Editing a minibinder against Endonuclease III

The target is Endonuclease III from Eubacteriales, possibly a single domain of it: MKKAKVKEIISRLRQAYPEAKCSLDFSNPFEILVAVLLSAQTTDERVNIVTKDLFKAASTPKDMNKLSLEEITEYIKTCGLYKTKAKNIKKLSKILVEDMNGEVPNDMEKLTSLPGIGRKSANVIMLEAFKNPIGIAVDTHVTRVCNRLGITKETDPLKIEEVLLKKLDKEDYFDASHLLIHYGRHVSKARGAIPEASPILDLDPYLSKLIKERDKKKNLKTKK

The starting design is an 81-residue minibinder: QSKKDKKKFNISELVDYFMDEGLYDEYTEVLNEMEVEENLTKEEARKFLKFLLKSEKETKDPKKKKTIRELIKMIREFLSQ

Predicted starting complex, target first:
Amino acid sequence: MKKAKVKEIISRLRQAYPEAKCSLDFSNPFEILVAVLLSAQTTDERVNIVTKDLFKAASTPKDMNKLSLEEITEYIKTCGLYKTKAKNIKKLSKILVEDMNGEVPNDMEKLTSLPGIGRKSANVIMLEAFKNPIGIAVDTHVTRVCNRLGITKETDPLKIEEVLLKKLDKEDYFDASHLLIHYGRHVSKARGAIPEASPILDLDPYLSKLIKERDKKKNLKTKK
Amino acid sequence: QSKKDKKKFNISELVDYFMDEGLYDEYTEVLNEMEVEENLTKEEARKFLKFLLKSEKETKDPKKKKTIRELIKMIREFLSQ
């Protein structure tokens, strides 16, 4: 797909979805790092419930490192994967205090070195904490939407990110993932897609085909 | 099935199916009680299948029933490997 068409898709999604932004509650770089770690296999709503009390108890690496593993676990036990997440929060808090001057690094390599922080998470942290999006977060929604729109046939998140970085300008790195996720969550859903809700239906070959097939079935049932 | 060649099933596929269907809190509580982290073993999948079969019987919402049936299908396919 040509760069101009990818840019048009993002531009129209941006116009349609001014509300597409990070849904995680945070007040500093450490809070968004922890919230993003907690968000794996957990809804943003559940994370925000959990972090309300957790961040009252510990809002910095130093304060989090003072909490026992058992205390952290008790705060987050309603999240998916909570045992591994508690261990990772305890361990990364110690690493930040001892090796990174108590600061979350504005650096992809250093972020991805932290336990529980992969490239997708690091991209979110770089964007939200530092307004420094050098990449684009790719999750299952971004993957599905990019494939259905025809932006790429790749299935590897790293390769999908590379295509998006080539097909977009740096200004688009600030919101491209939010827009694509919003479209995938509410319109081009994995199951029960809603073509009628698409603000870009004329640019969406998958949803356009879906409507044509549904109209064909409806005409057959209503007898010509 | 060889006892030494056991595969694991990444739970992200399951969670993606039930996260947006109003099933998240209940199903995550079950997975957490089973102490499942990233992957299901075949033994854990059999336990989760029993839960899914009960949940499908008790659920009246047709959309939720359909989602549960898809989860059952995914687990049965994994167990047949």

Every structure and binding outcome here comes from computation, and none has been measured.

Round 1. If the N32E variant were built, would it bind better than the starting design? Probably not; it is predicted to fall short. The edit turns a neutral amide in the binder's second helix into an acid. Neither design is placed reliably on the target, so contacts cannot explain the decline.

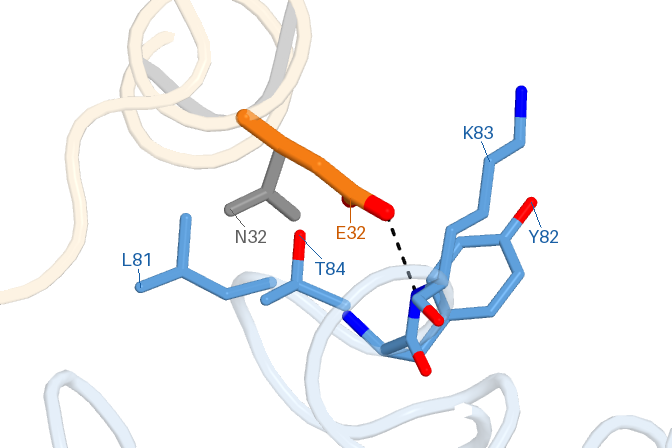
N32E near target L81, Y82, K83 and T84, with the old side chain gray, the new one orange and target residues blue. Here and below, any dashes link polar atoms that lie close in one sampled model; the discussion ignores those that don't recur across predictions.

Round 2. Is D16R better, worse or the same for binding, compared with the starting design? Worse, by prediction. It reverses a charge in the first helix, but there is no dependable pose before or after from which to read a cause.

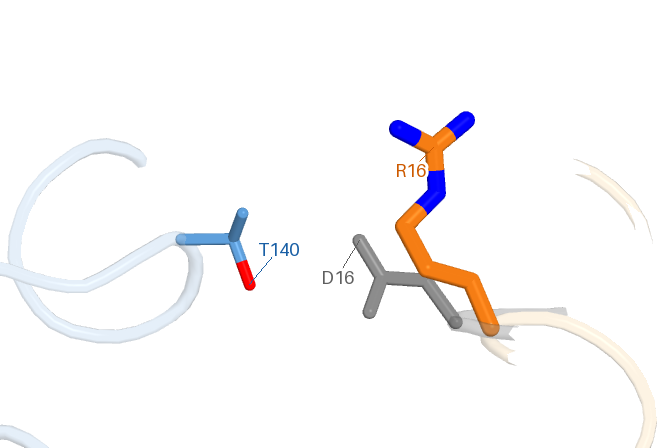
D16R beside target T140.

Round 3. True or false: E70L would boost affinity. False; predicted affinity stays about level. Trading an acid for a hydrophobic side chain in the fourth helix leaves the binder's placement unresolved, and the edit is dropped.

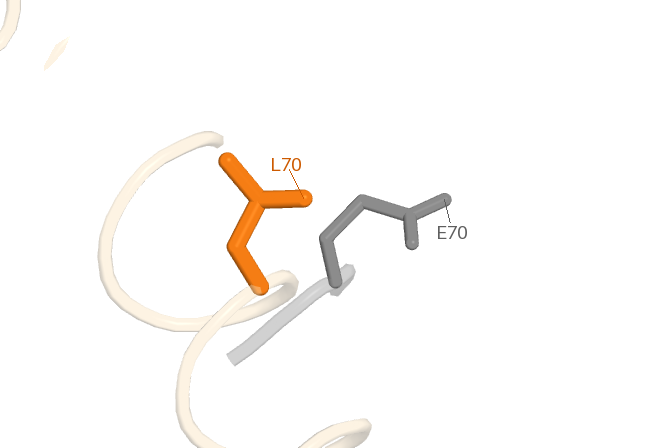
E70L, with no target residue near enough to draw.

Round 4. What do Y17F and N32E together do to target engagement? They probably weaken it. The first helix loses a hydroxyl and the second gains an acid, still without a trustworthy pose. N32E is unfavorable alone, so Y17F need not be at fault. The starting design stays.

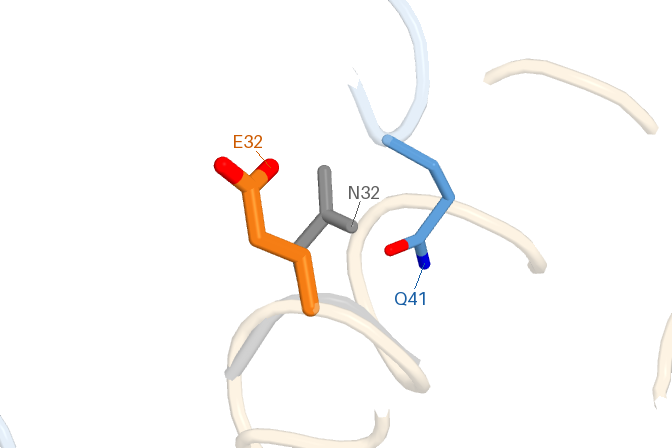
N32E with target Q41.

Round 5. Compared with the starting design, does the version with I11L and E37D bind better? Yes, predicted binding improves. A definite pose emerges, in which the backbone of binder L11, in the first helix, hydrogen-bonds to target Q41. Binder D37, in a loop, makes no lasting contact. Leucine suits a helix better than isoleucine and may steady this segment, but the edits' contributions cannot be separated. Both are carried forward.

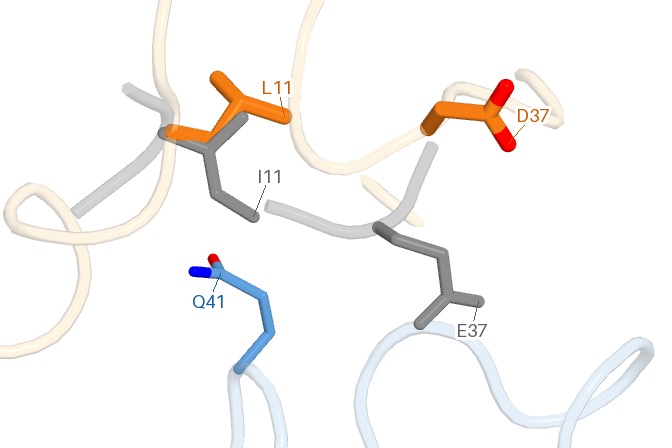
I11L and E37D, shown with target Q41.

Round 6. Would a T28K variant beat the best design so far? Probably not; it is predicted to fall far short. Binder T28, in the second helix, just grazes the target loop at T78, C79 and G80. With lysine there, the pose becomes uncertain, perhaps because a long, charged side chain has too little room beside that loop.

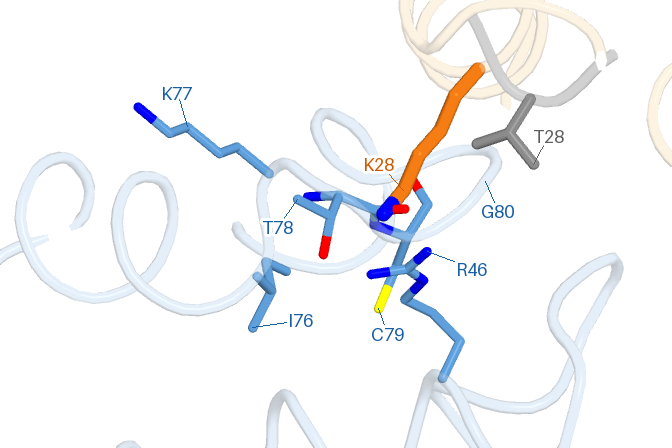
T28K near target R46, K77, T78, C79 and G80.

Round 7. Is the variant with V15A and E35I better than, worse than or equal to the best design so far? Far worse, in the prediction. Beforehand, binder V15 in the first helix rests against target Q41, and binder E35 in a loop lies against target K83. Afterwards, no reliable pose remains. Alanine offers less packing surface, and isoleucine removes an acid beside a lysine; either could account for the loss.

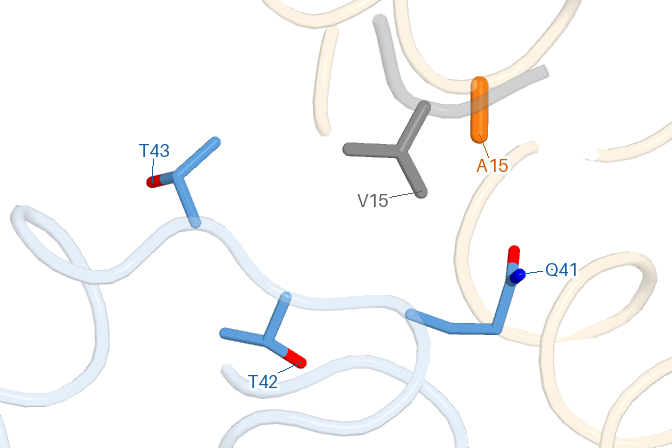
V15A beside target Q41, T42 and T43.

Round 8. True or false: D16F with E35R would raise affinity. False; computed affinity drops sharply. Binder D16 hydrogen-bonds to target H141 and forms a salt bridge with target R185, and phenylalanine can do neither. Arginine at binder position 35 brings a positive charge toward target K83, which may repel it. The variant has no settled placement, and neither edit can be singled out.

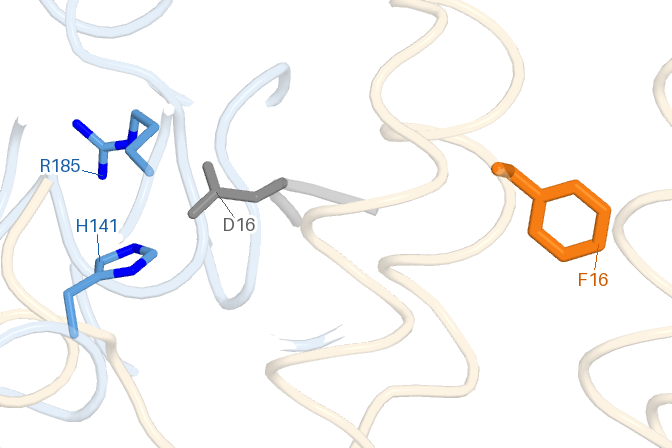
D16F with target H141 and R185.

Round 9. What is the consequence of E13Y and D16Y for engagement? Probably little change. In the first helix, binder Y13 keeps contact with target T140 and binder Y16 keeps the hydrogen bond to target H141, now also leaning on it. The salt bridges to target R144 and R185 disappear. Among other shifts, binder D20 loses its salt bridge to target K189, while binder E21 gains one to target R191. Gains and losses seem to cancel, and the edits are not kept.

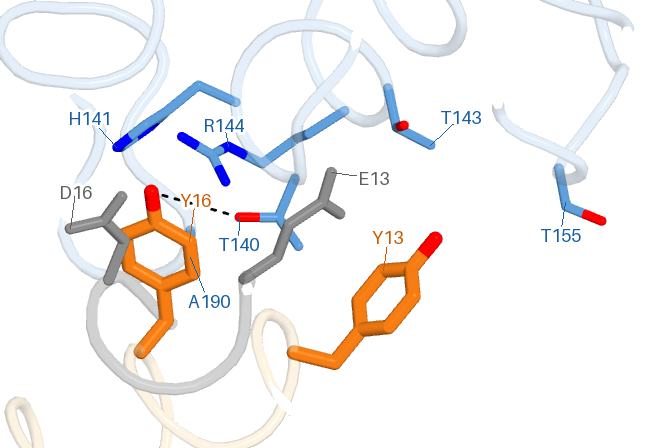
E13Y and D16Y near target T140, H141 and R144.

Round 10. Does binding improve on the best design so far with N32K and M74Q? No, modelled binding declines steeply. Binder N32 hydrogen-bonds to the backbone of target C79 and L81 and nestles against G80 and Y82, whereas binder M74, in the fourth helix, only brushes target R191. The variant loses its clear pose. Removing the well-fitted amide is the likelier cause, though this pair cannot prove it.

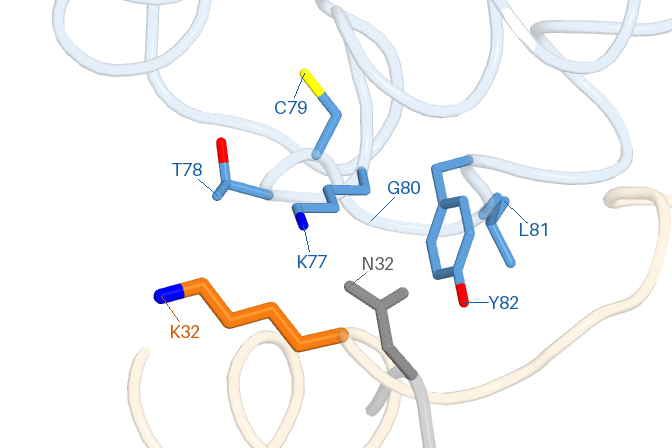
N32K beside the target stretch from K77 to Y82.

Round 11. Suppose D16Y and N32D were built together: would they outdo the best design so far? Probably not; expected binding is much weaker. The bonds from binder D16 to target H141 and R185, and from binder N32 to the target backbone, give way to an uncertain pose. D16Y is tolerated alongside E13Y, so suspicion falls on N32D. Aspartate matches asparagine in size but cannot donate hydrogen bonds to backbone carbonyls, which may be what this site needs.

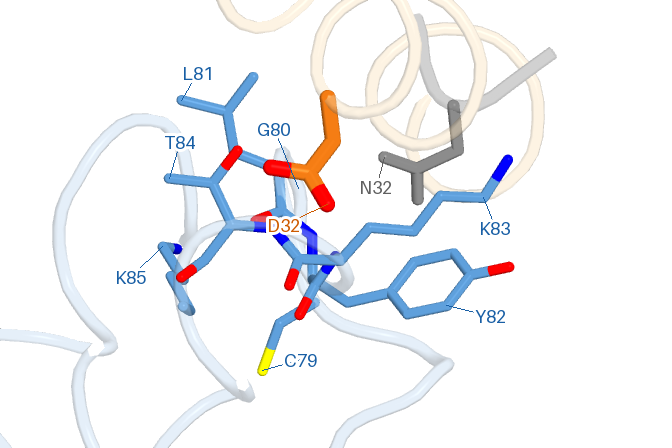
N32D beside the target stretch from C79 to K85.

Round 12. Do V36I and E77L make binding better, worse or the same? Far better, by prediction. In the binder's loop, V36 hardly reaches target L81, while I36 sits against it and makes a backbone hydrogen bond to target T84. Binder N32 also gains a backbone hydrogen bond to target K83. The extra carbon plausibly fills a hydrophobic gap and seats the loop. Position 77, in the binder's fourth helix, has no regular target contact either way, but could help indirectly. Both edits join the best design so far.

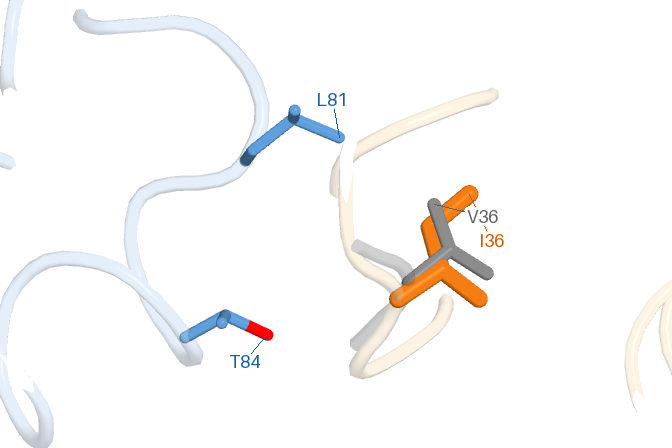
V36I with target L81 and T84.

Round 13. True or false: L31K would strengthen affinity. False; predicted affinity falls a long way. Binder L31, in the second helix, fits against both target Q41 and L81, and the lysine variant cannot be placed with confidence. Burying a charge next to the target's leucine is probably costly.

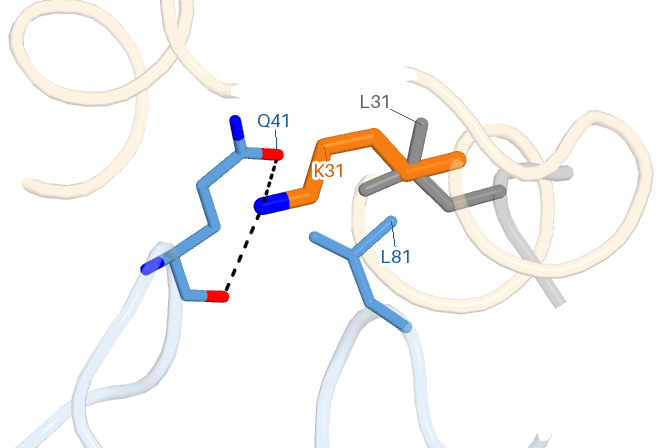
L31K with target Q41 and L81.

Round 14. How would L11I and E35D affect engagement? It would probably be much weaker. Binder I11 keeps leucine's contacts with target Q41, and binder S12 adds a backbone hydrogen bond there. Binder D35 retains the salt bridge to target K87 and gains a hydrogen bond to T84, but loses glutamate's packing against target K83 and K87. That loss, or isoleucine's poorer fit to a helix, may matter, although the contacts do not readily explain so large a drop.

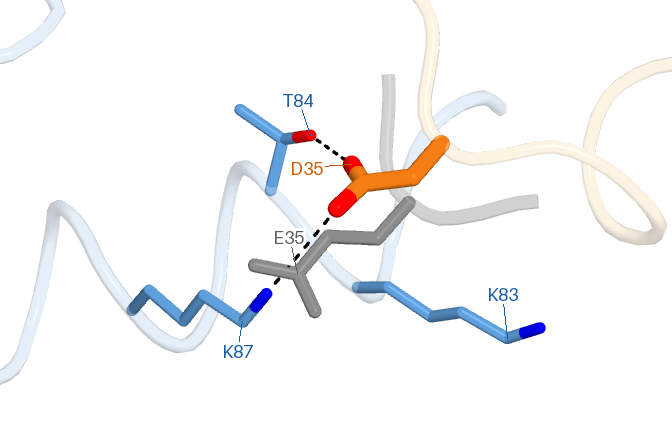
E35D near target K83, T84 and K87.

Round 15. Against the best design so far, is binding improved by L31F with E35Y? No, it is predicted to decline greatly. The contacts of binder L31 with target Q41 and L81, and of binder E35 with target K83 and K87, are replaced by no dependable pose at all. The rings may be too bulky, or the lost salt bridge to K87 may be decisive.

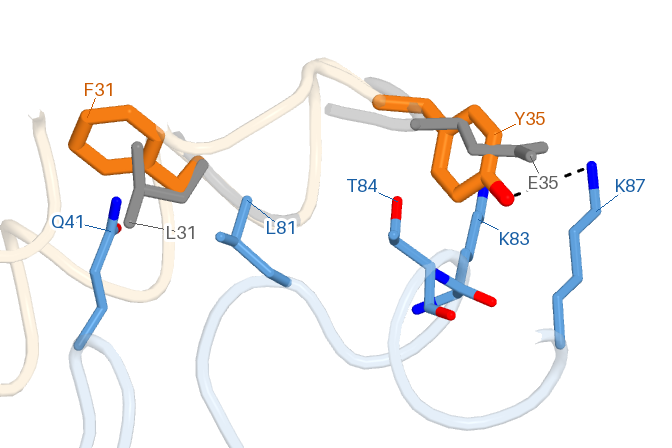
L31F and E35Y with target Q41, L81, K83, T84 and K87.

Round 16. If V15F were made, would it surpass the best design so far at binding? Most likely, the prediction says. Binder V15 contacts only target Q41, while F15 spreads across Q41, T42 and T43. The ring appears to cover loop surface that valine cannot reach, which also fits the poor showing of the pair containing V15A. The edit is carried forward.

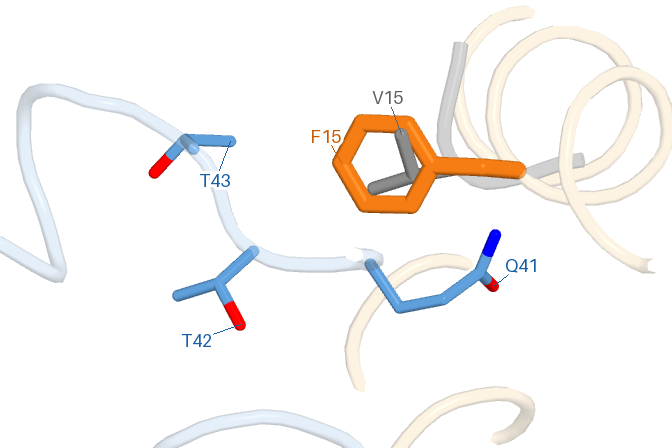
V15F beside target Q41, T42 and T43.

Round 17. Is T67A better, worse or the same for binding? About the same, as modelled. Neither threonine nor alanine at this fourth-helix position makes sustained contact with the target, which probably explains the indifference. The edit is not kept.

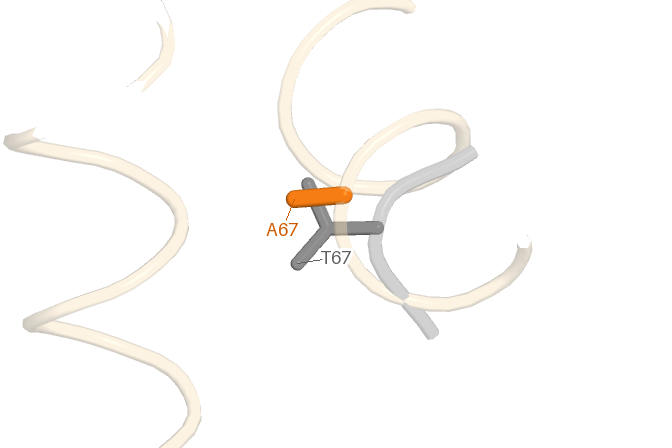
T67A, with no target residue close enough to show.

The best design overall carries I11L, V15F, V36I, E37D and E77L, and is predicted to bind far better than the start, with a well-defined interface: QSKKDKKKFNLSELFDYFMDEGLYDEYTEVLNEMEIDENLTKEEARKFLKFLLKSEKETKDPKKKKTIRELIKMIRLFLSQ

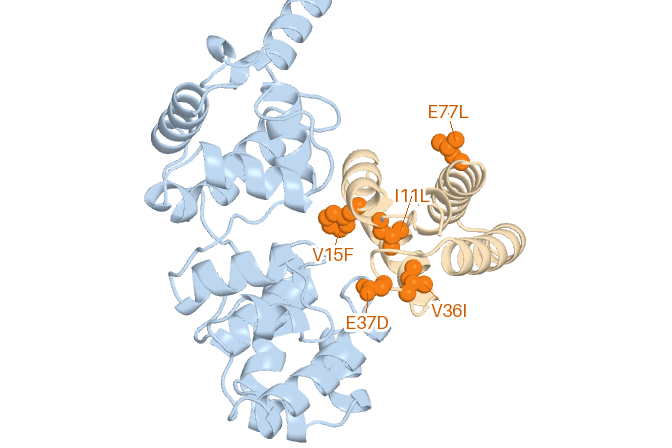
The whole final complex, with the target pale blue, the binder pale orange and side chains that differ from the start as orange spheres.

The predictions favor a binder that grips two stretches of the target. At target Q41 to T43, they favor a large aromatic at binder position 15 and leucines at 11 and 31, with binder Y27 and E38 hydrogen-bonding to Q41 and binder M19 and Y24 covering T43. At target C79 to K87, they favor asparagine at binder position 32 to bond with the backbone, glutamate at 35 to lie along the lysines, and isoleucine at 36 against target L81. The preferences at 11, 35 and 36 are inferred from paired edits. Binder E13 adds contact with target T140, and binder Y17 and E21 with target R191.

The predictions argue against a charge at binder position 31 or 32 and a lysine at 28. With less certainty, they also discourage shrinking position 15 or replacing the glutamate at 35.